Designing a minibinder against a bacterial DUF433 domain-containing protein

A phenylalanine stands out at the binding site of this bacterial DUF433 domain-containing protein. It sits in a loop between two helical stretches that mix nonpolar side chains with many charged ones, especially arginines. The binder is a 65-residue minibinder that meets this surface with two helices. Nothing here has been measured: the structures and all effects on binding are a model's predictions.

Target sequence: MPFIFPIAAQSVPLAKNADGVILVGGTRVTLETLIHAFQQGATAEEIAAQYSSLDLADVYAVISYYLRNRDEIDRYLEQQQQLAKGVRAENEQRFPSAGLRDRLLARQKDRSR

Starting binder sequence: SEEEAEEAVEESIAFLLRENRNFIRETTREEGLSPEQERDLRELFRESMPERVARIRERARRAAQ

At the start, the binder's first helix lies against target Leu83, Ala84, Val87 and Asn91. Its second helix covers the loop phenylalanine, Phe95, and forms salt bridges with target Glu90, Arg94 and Arg107. Each variant is built from, and compared with, the best design so far, called the parent sequence.

F23I, in the first helix, lowers predicted affinity. The binder's phenylalanine rests against target Asn91 and Glu92, whereas isoleucine keeps Asn91 and trades Glu92 for Arg88. A broad, flat ring probably covers this part of the target helix better than a shorter, branched side chain. Phe23 stays.

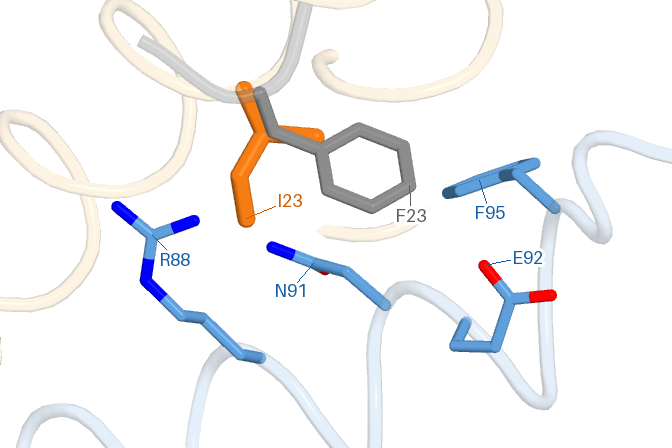
F23I with target Arg88, Asn91, Glu92 and Phe95, showing the old side chain in gray, the new one in orange and the target's residues in blue. Throughout, dashed lines are the polar contacts of just the one model drawn; the description keeps to bonds found in a majority of the models.

R52K, in the second helix, makes a far poorer predicted binder. Binder Arg52 lies against target Glu90 and Arg94, forming a salt bridge with Glu90 and a hydrogen bond to Asn91. With lysine, the binder cannot be placed reliably. Since the charge is unchanged, arginine's reach and its ability to donate hydrogen bonds in several directions are probably what count.

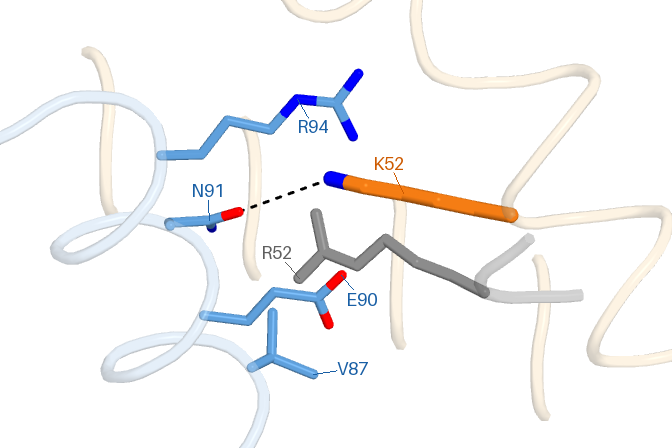
R52K beside target Val87, Glu90, Asn91 and Arg94.

With E19Y, in the first helix, predicted affinity decreases. Tyrosine keeps the glutamate's contacts with target Ala84 and Val87 and adds Arg88, while binder Leu41 gains target Leu104. However, binder Glu11 loses its salt bridge to target Lys16, and binder Phe23 leaves target Glu92. Making room for the ring may cost more elsewhere than it gains locally.

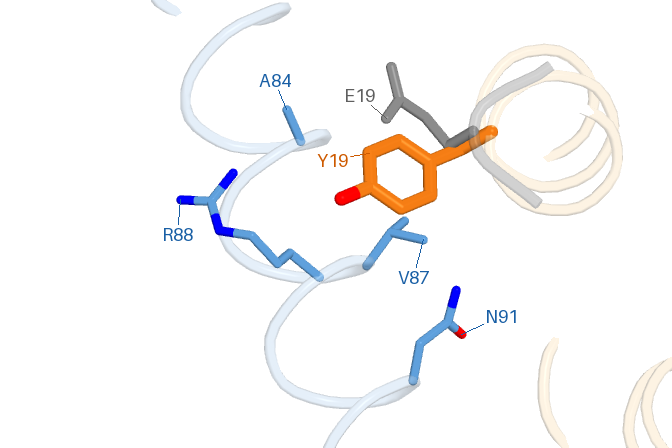
E19Y with target Ala84, Val87, Arg88 and Asn91.

D40A, in the second helix, is predicted to stabilize the complex. The aspartate forms a hydrogen bond to target Gln108, while alanine only grazes target Leu104 and Arg107, so the contacts do not explain the gain. Alanine's greater preference for a helix may contribute. This variant becomes the parent sequence.

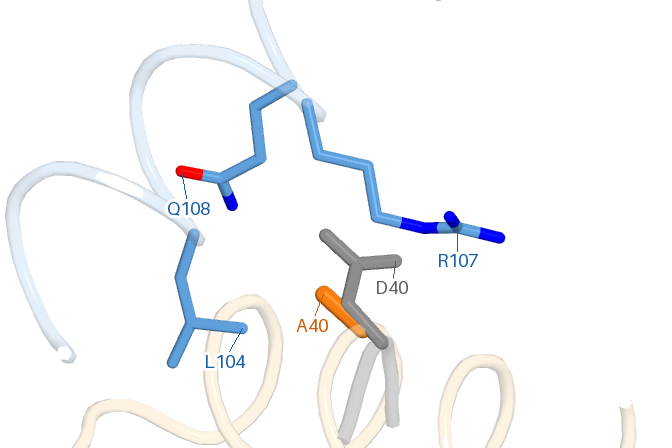
D40A near target Leu104, Arg107 and Gln108.

F15V, in the first helix, increases predicted affinity. The phenylalanine touches target Leu83, Ala84 and Val87, and valine retains only Leu83 and Ala84. Elsewhere, though, binder Glu11 and Arg18 gain hydrogen bonds to target Gln80, and binder Phe23 reaches target Phe95. The smaller side chain may let the whole helix settle more closely. Val15 is carried forward alongside Ala40.

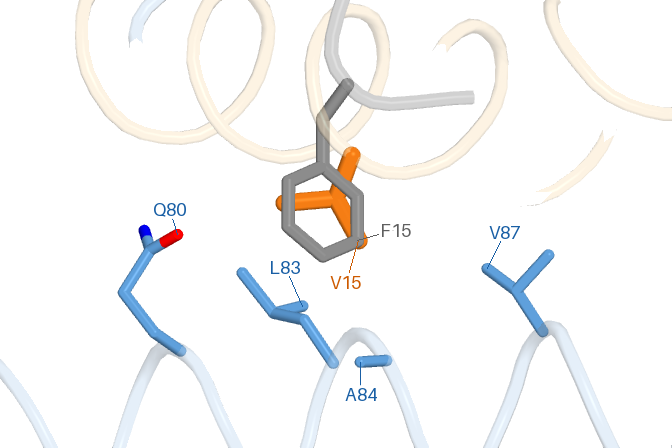
F15V facing target Gln80, Leu83, Ala84 and Val87.

Q37E, in the second helix, leaves predicted affinity about the same. Glutamine lies against target Leu104 and Leu105, while glutamate turns to form a salt bridge with target Arg101, which loses its packing against binder Glu31. The gains and losses seem to cancel, and the change is not kept.

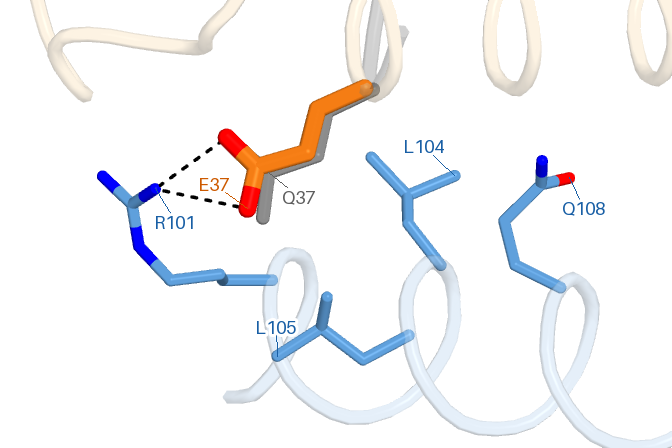
Q37E among target Arg101, Leu104, Leu105 and Gln108.

The Q37I variant is expected to be a much weaker binder. A nonpolar side chain might seem suited to the target leucines that glutamine touches, yet no dependable model of the complex emerges. Isoleucine's branching close to the backbone may fit poorly here, but there are no contacts to check that against.

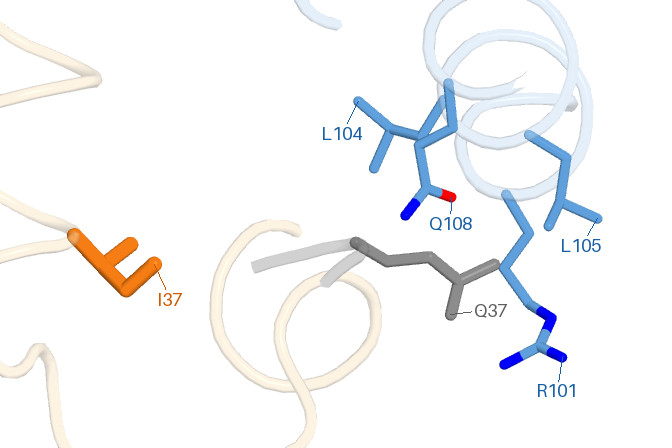
Q37I laid onto the parent sequence's pose, with target Arg101, Leu104, Leu105 and Gln108.

Q37S makes no appreciable difference to predicted affinity. Serine keeps target Leu104, gives up Leu105 and forms a hydrogen bond to Gln108, while binder Glu31 again loses its packing on target Arg101. The position appears to accept polar side chains of different lengths. The parent sequence keeps Gln37.

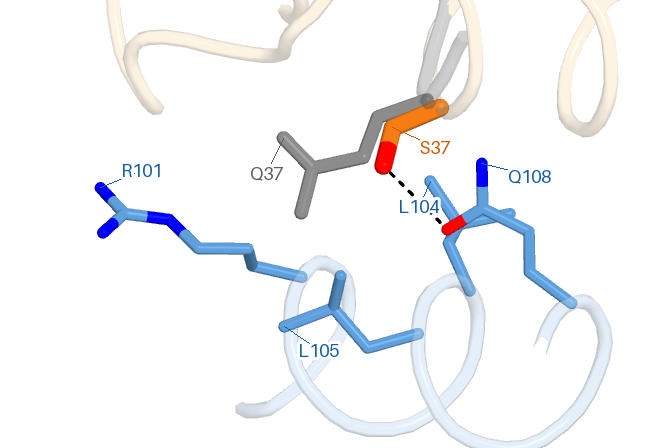
Q37S with target Arg101, Leu104, Leu105 and Gln108.

G32S/E43L alters the binder's loop and second helix, and predicted affinity falls sharply. In the parent sequence, the backbone of Gly32 forms a hydrogen bond to target Arg101, and binder Glu43 makes salt bridges with target Arg107 and Arg111. The variant has no trustworthy bound arrangement. Lost charge pairing, a less flexible loop or both could be responsible.

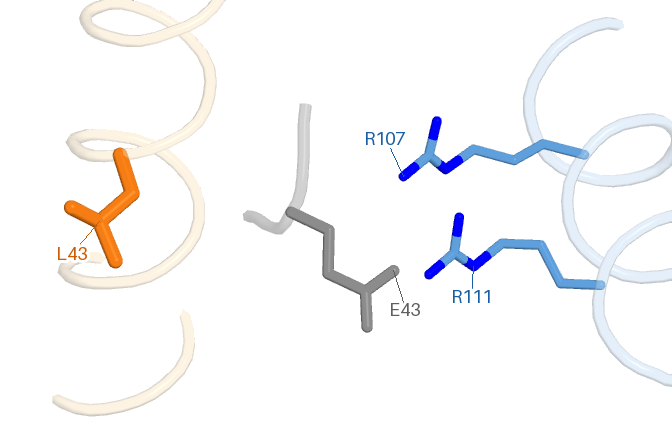
E43L near target Arg107 and Arg111, with the variant laid onto the parent sequence's pose.

After E31Q, at the end of the first helix, predicted affinity is essentially unchanged. Both residues use their backbone to form a hydrogen bond to target Arg101. Glutamine exchanges packing against that arginine for a hydrogen bond to the backbone of target Ser97. The negative charge seems dispensable here, but the change is not adopted.

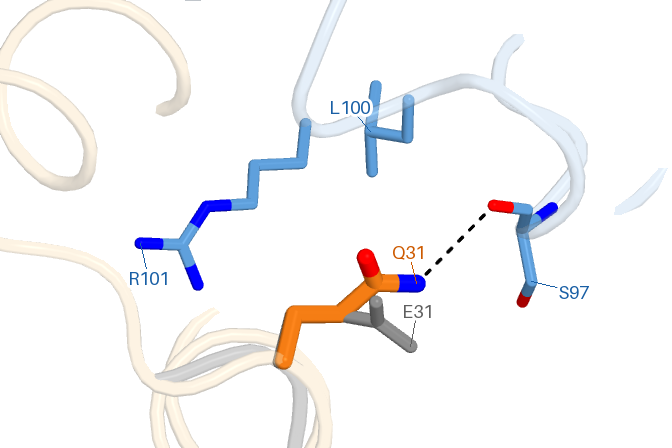
E31Q beside target Ser97, Leu100 and Arg101.

E43Y is predicted to destabilize the complex greatly. Tyrosine cannot reproduce the glutamate's salt bridges to target Arg107 and Arg111, and the binder's placement becomes uncertain. This time the loop is untouched, so replacing Glu43 is enough to do the damage. Both variants at this position are consistent with a need for negative charge opposite those arginines.

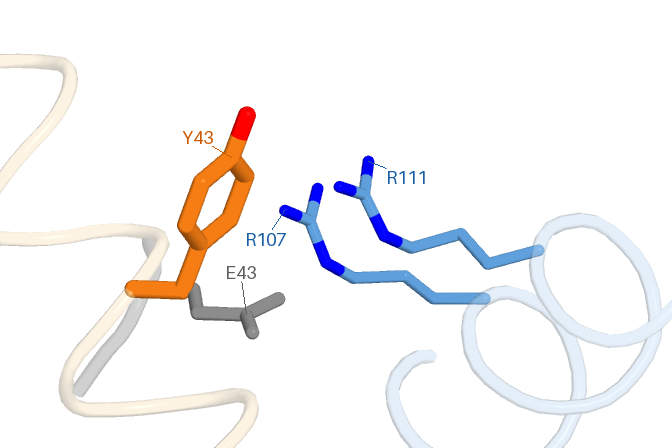
E43Y superimposed on the parent sequence's pose, with target Arg107 and Arg111.

A14L/L44M, with a change in each helix, gives a better predicted binder. Binder Ala14 scarcely reaches target Asp19, whereas leucine rests against it. Methionine at binder position 44 keeps the old leucine's contacts with target Phe95 and Arg107, and binder Gln37 loses its packing against target Leu104 and Leu105. The added reach of Leu14 or the flexibility of Met44 could help, but neither is tested alone. Both enter the parent sequence.

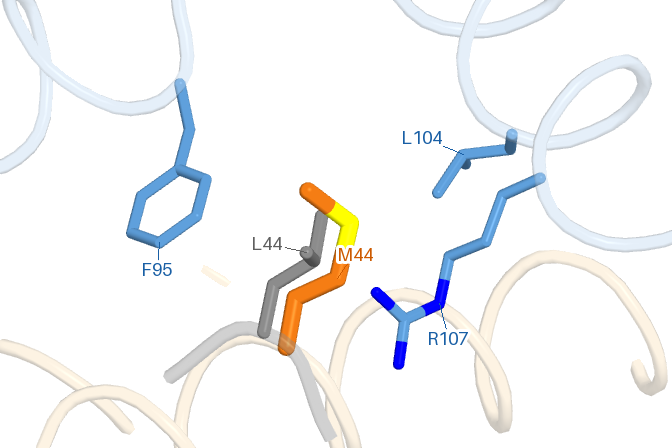
L44M against target Phe95, Leu104 and Arg107.

For E31Q/R59L, predicted affinity stays roughly level. Binder Glu31 now only brushes target Ser97 and Arg101, and glutamine makes the same hydrogen bonds to them as before. Binder position 59, in the second helix, has no lasting contact with the target as arginine or leucine. Binder Phe23 loses target Glu92, which may offset any gain. Neither change is retained.

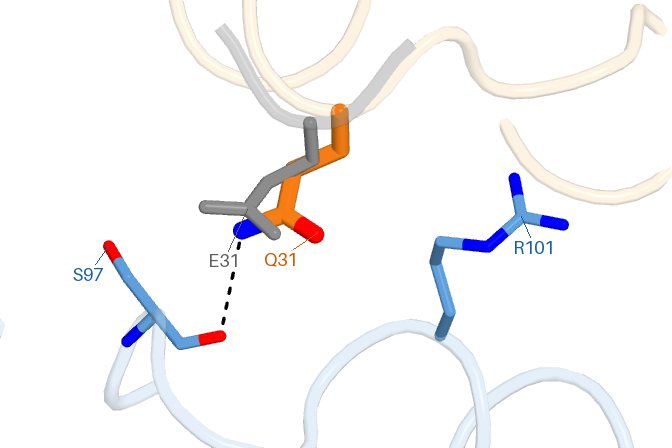
E31Q with target Ser97 and Arg101.

Q37E, repeated in the updated parent sequence, neither raises nor lowers predicted affinity noticeably. Glutamine here makes only glancing contact with target Arg101 and Leu104, and glutamate again forms a salt bridge with Arg101. The ion pair may do little more than repay the cost of taking its charges away from water. Gln37 remains.

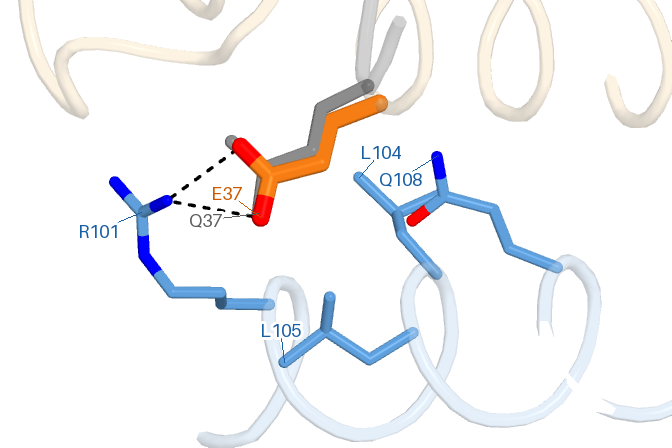
Q37E near target Arg101, Leu104, Leu105 and Gln108.

With M44Y/R52H, both in the second helix, predicted affinity is lower. Tyrosine keeps target Phe95 and Arg107 and adds packing and a hydrogen bond with Arg94. Histidine, however, just skims target Glu90 and loses the arginine's polar network. Binder Glu31 and Gln37 gain contacts with target Ser97 and Arg101, respectively, but the salt bridges from binder Glu43 to target Arg107 and from binder Glu51 to target Arg94 disappear. R52K points to the loss of Arg52 as a likely cause, though the bulky tyrosine may share the blame.

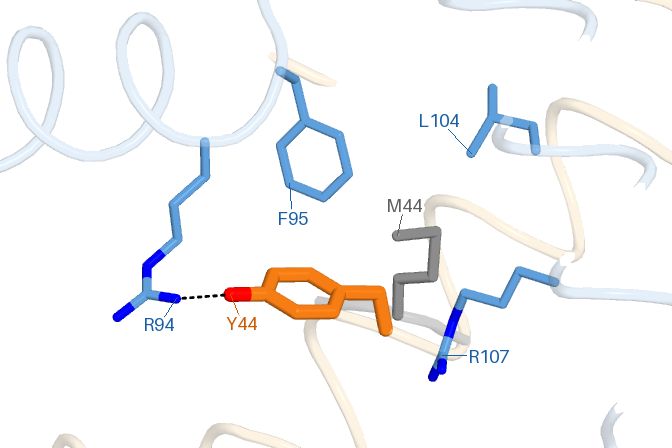
M44Y among target Arg94, Phe95, Leu104 and Arg107.

E19W/G32D, in the first helix and the loop, is expected to give a weaker binder. Tryptophan touches target Ala84, Val87 and Arg88, as the glutamate does, but lacks the salt bridge that Glu19 now makes with Arg88. Binder Asp32 forms a backbone hydrogen bond to target Arg101, which glycine hardly contacts in this parent sequence. Binder Gln37 regains target Leu104, while binder Val15 loses target Ala84 and binder Phe23 loses target Glu92. The resemblance to E19Y suggests that a large ring at position 19 disturbs its neighbors, although G32D may also contribute.

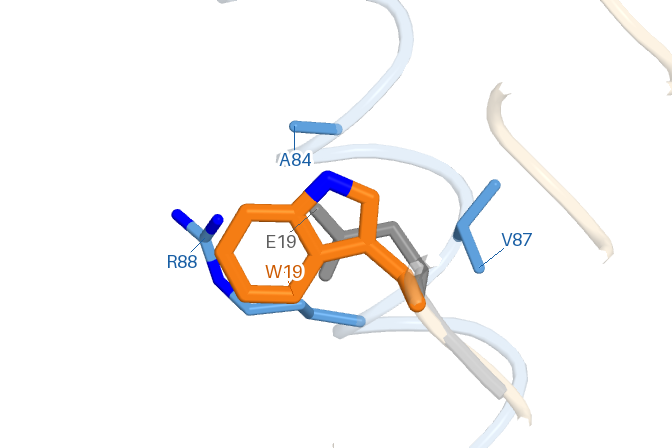
E19W facing target Ala84, Val87 and Arg88.

The best design overall carries A14L/F15V/D40A/L44M. Its predicted affinity is far higher than that of the starting design, and its interface is modelled with confidence.

Final binder sequence: SEEEAEEAVEESILVLLRENRNFIRETTREEGLSPEQERALREMFRESMPERVARIRERARRAAQ

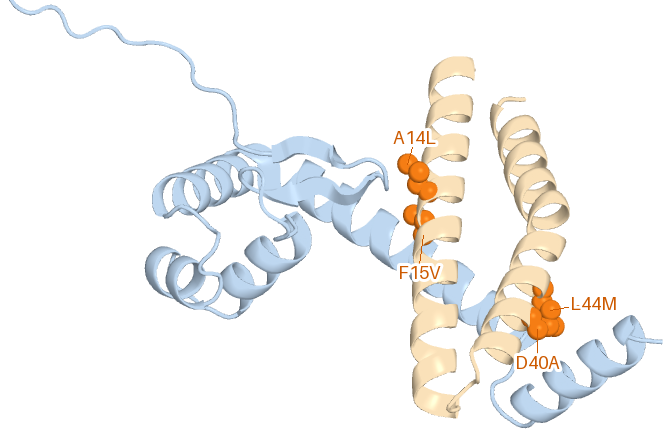
The whole final complex, with the target in pale blue, the binder in pale orange and the side chains that differ from the start as orange spheres.

Against this target, the predictions favor nonpolar packing flanked by matched charges. Binder Phe23, Met44 and Phe45 gather around target Phe95, binder Leu16 meets target Val87, and binder Leu33 and Leu41 cover target Leu104. The clearest preferences are for arginine at binder position 52, engaging target Glu90 and Asn91, and glutamate at 43, facing target Arg107 and Arg111. Binder Glu11, Arg21, Glu47, Glu51 and Arg55 supply further salt bridges, though no variant tests them.

The predictions also favor small side chains at binder positions 15 and 40, leucine at 14 together with methionine at 44, and glutamate at 19 opposite target Arg88. Polar substitutions at 31 and 37 are tolerated without clear benefit. They argue against isoleucine at 23 or 37, large aromatic rings at 19, and giving up Glu43 or Arg52, even when lysine preserves the arginine's charge.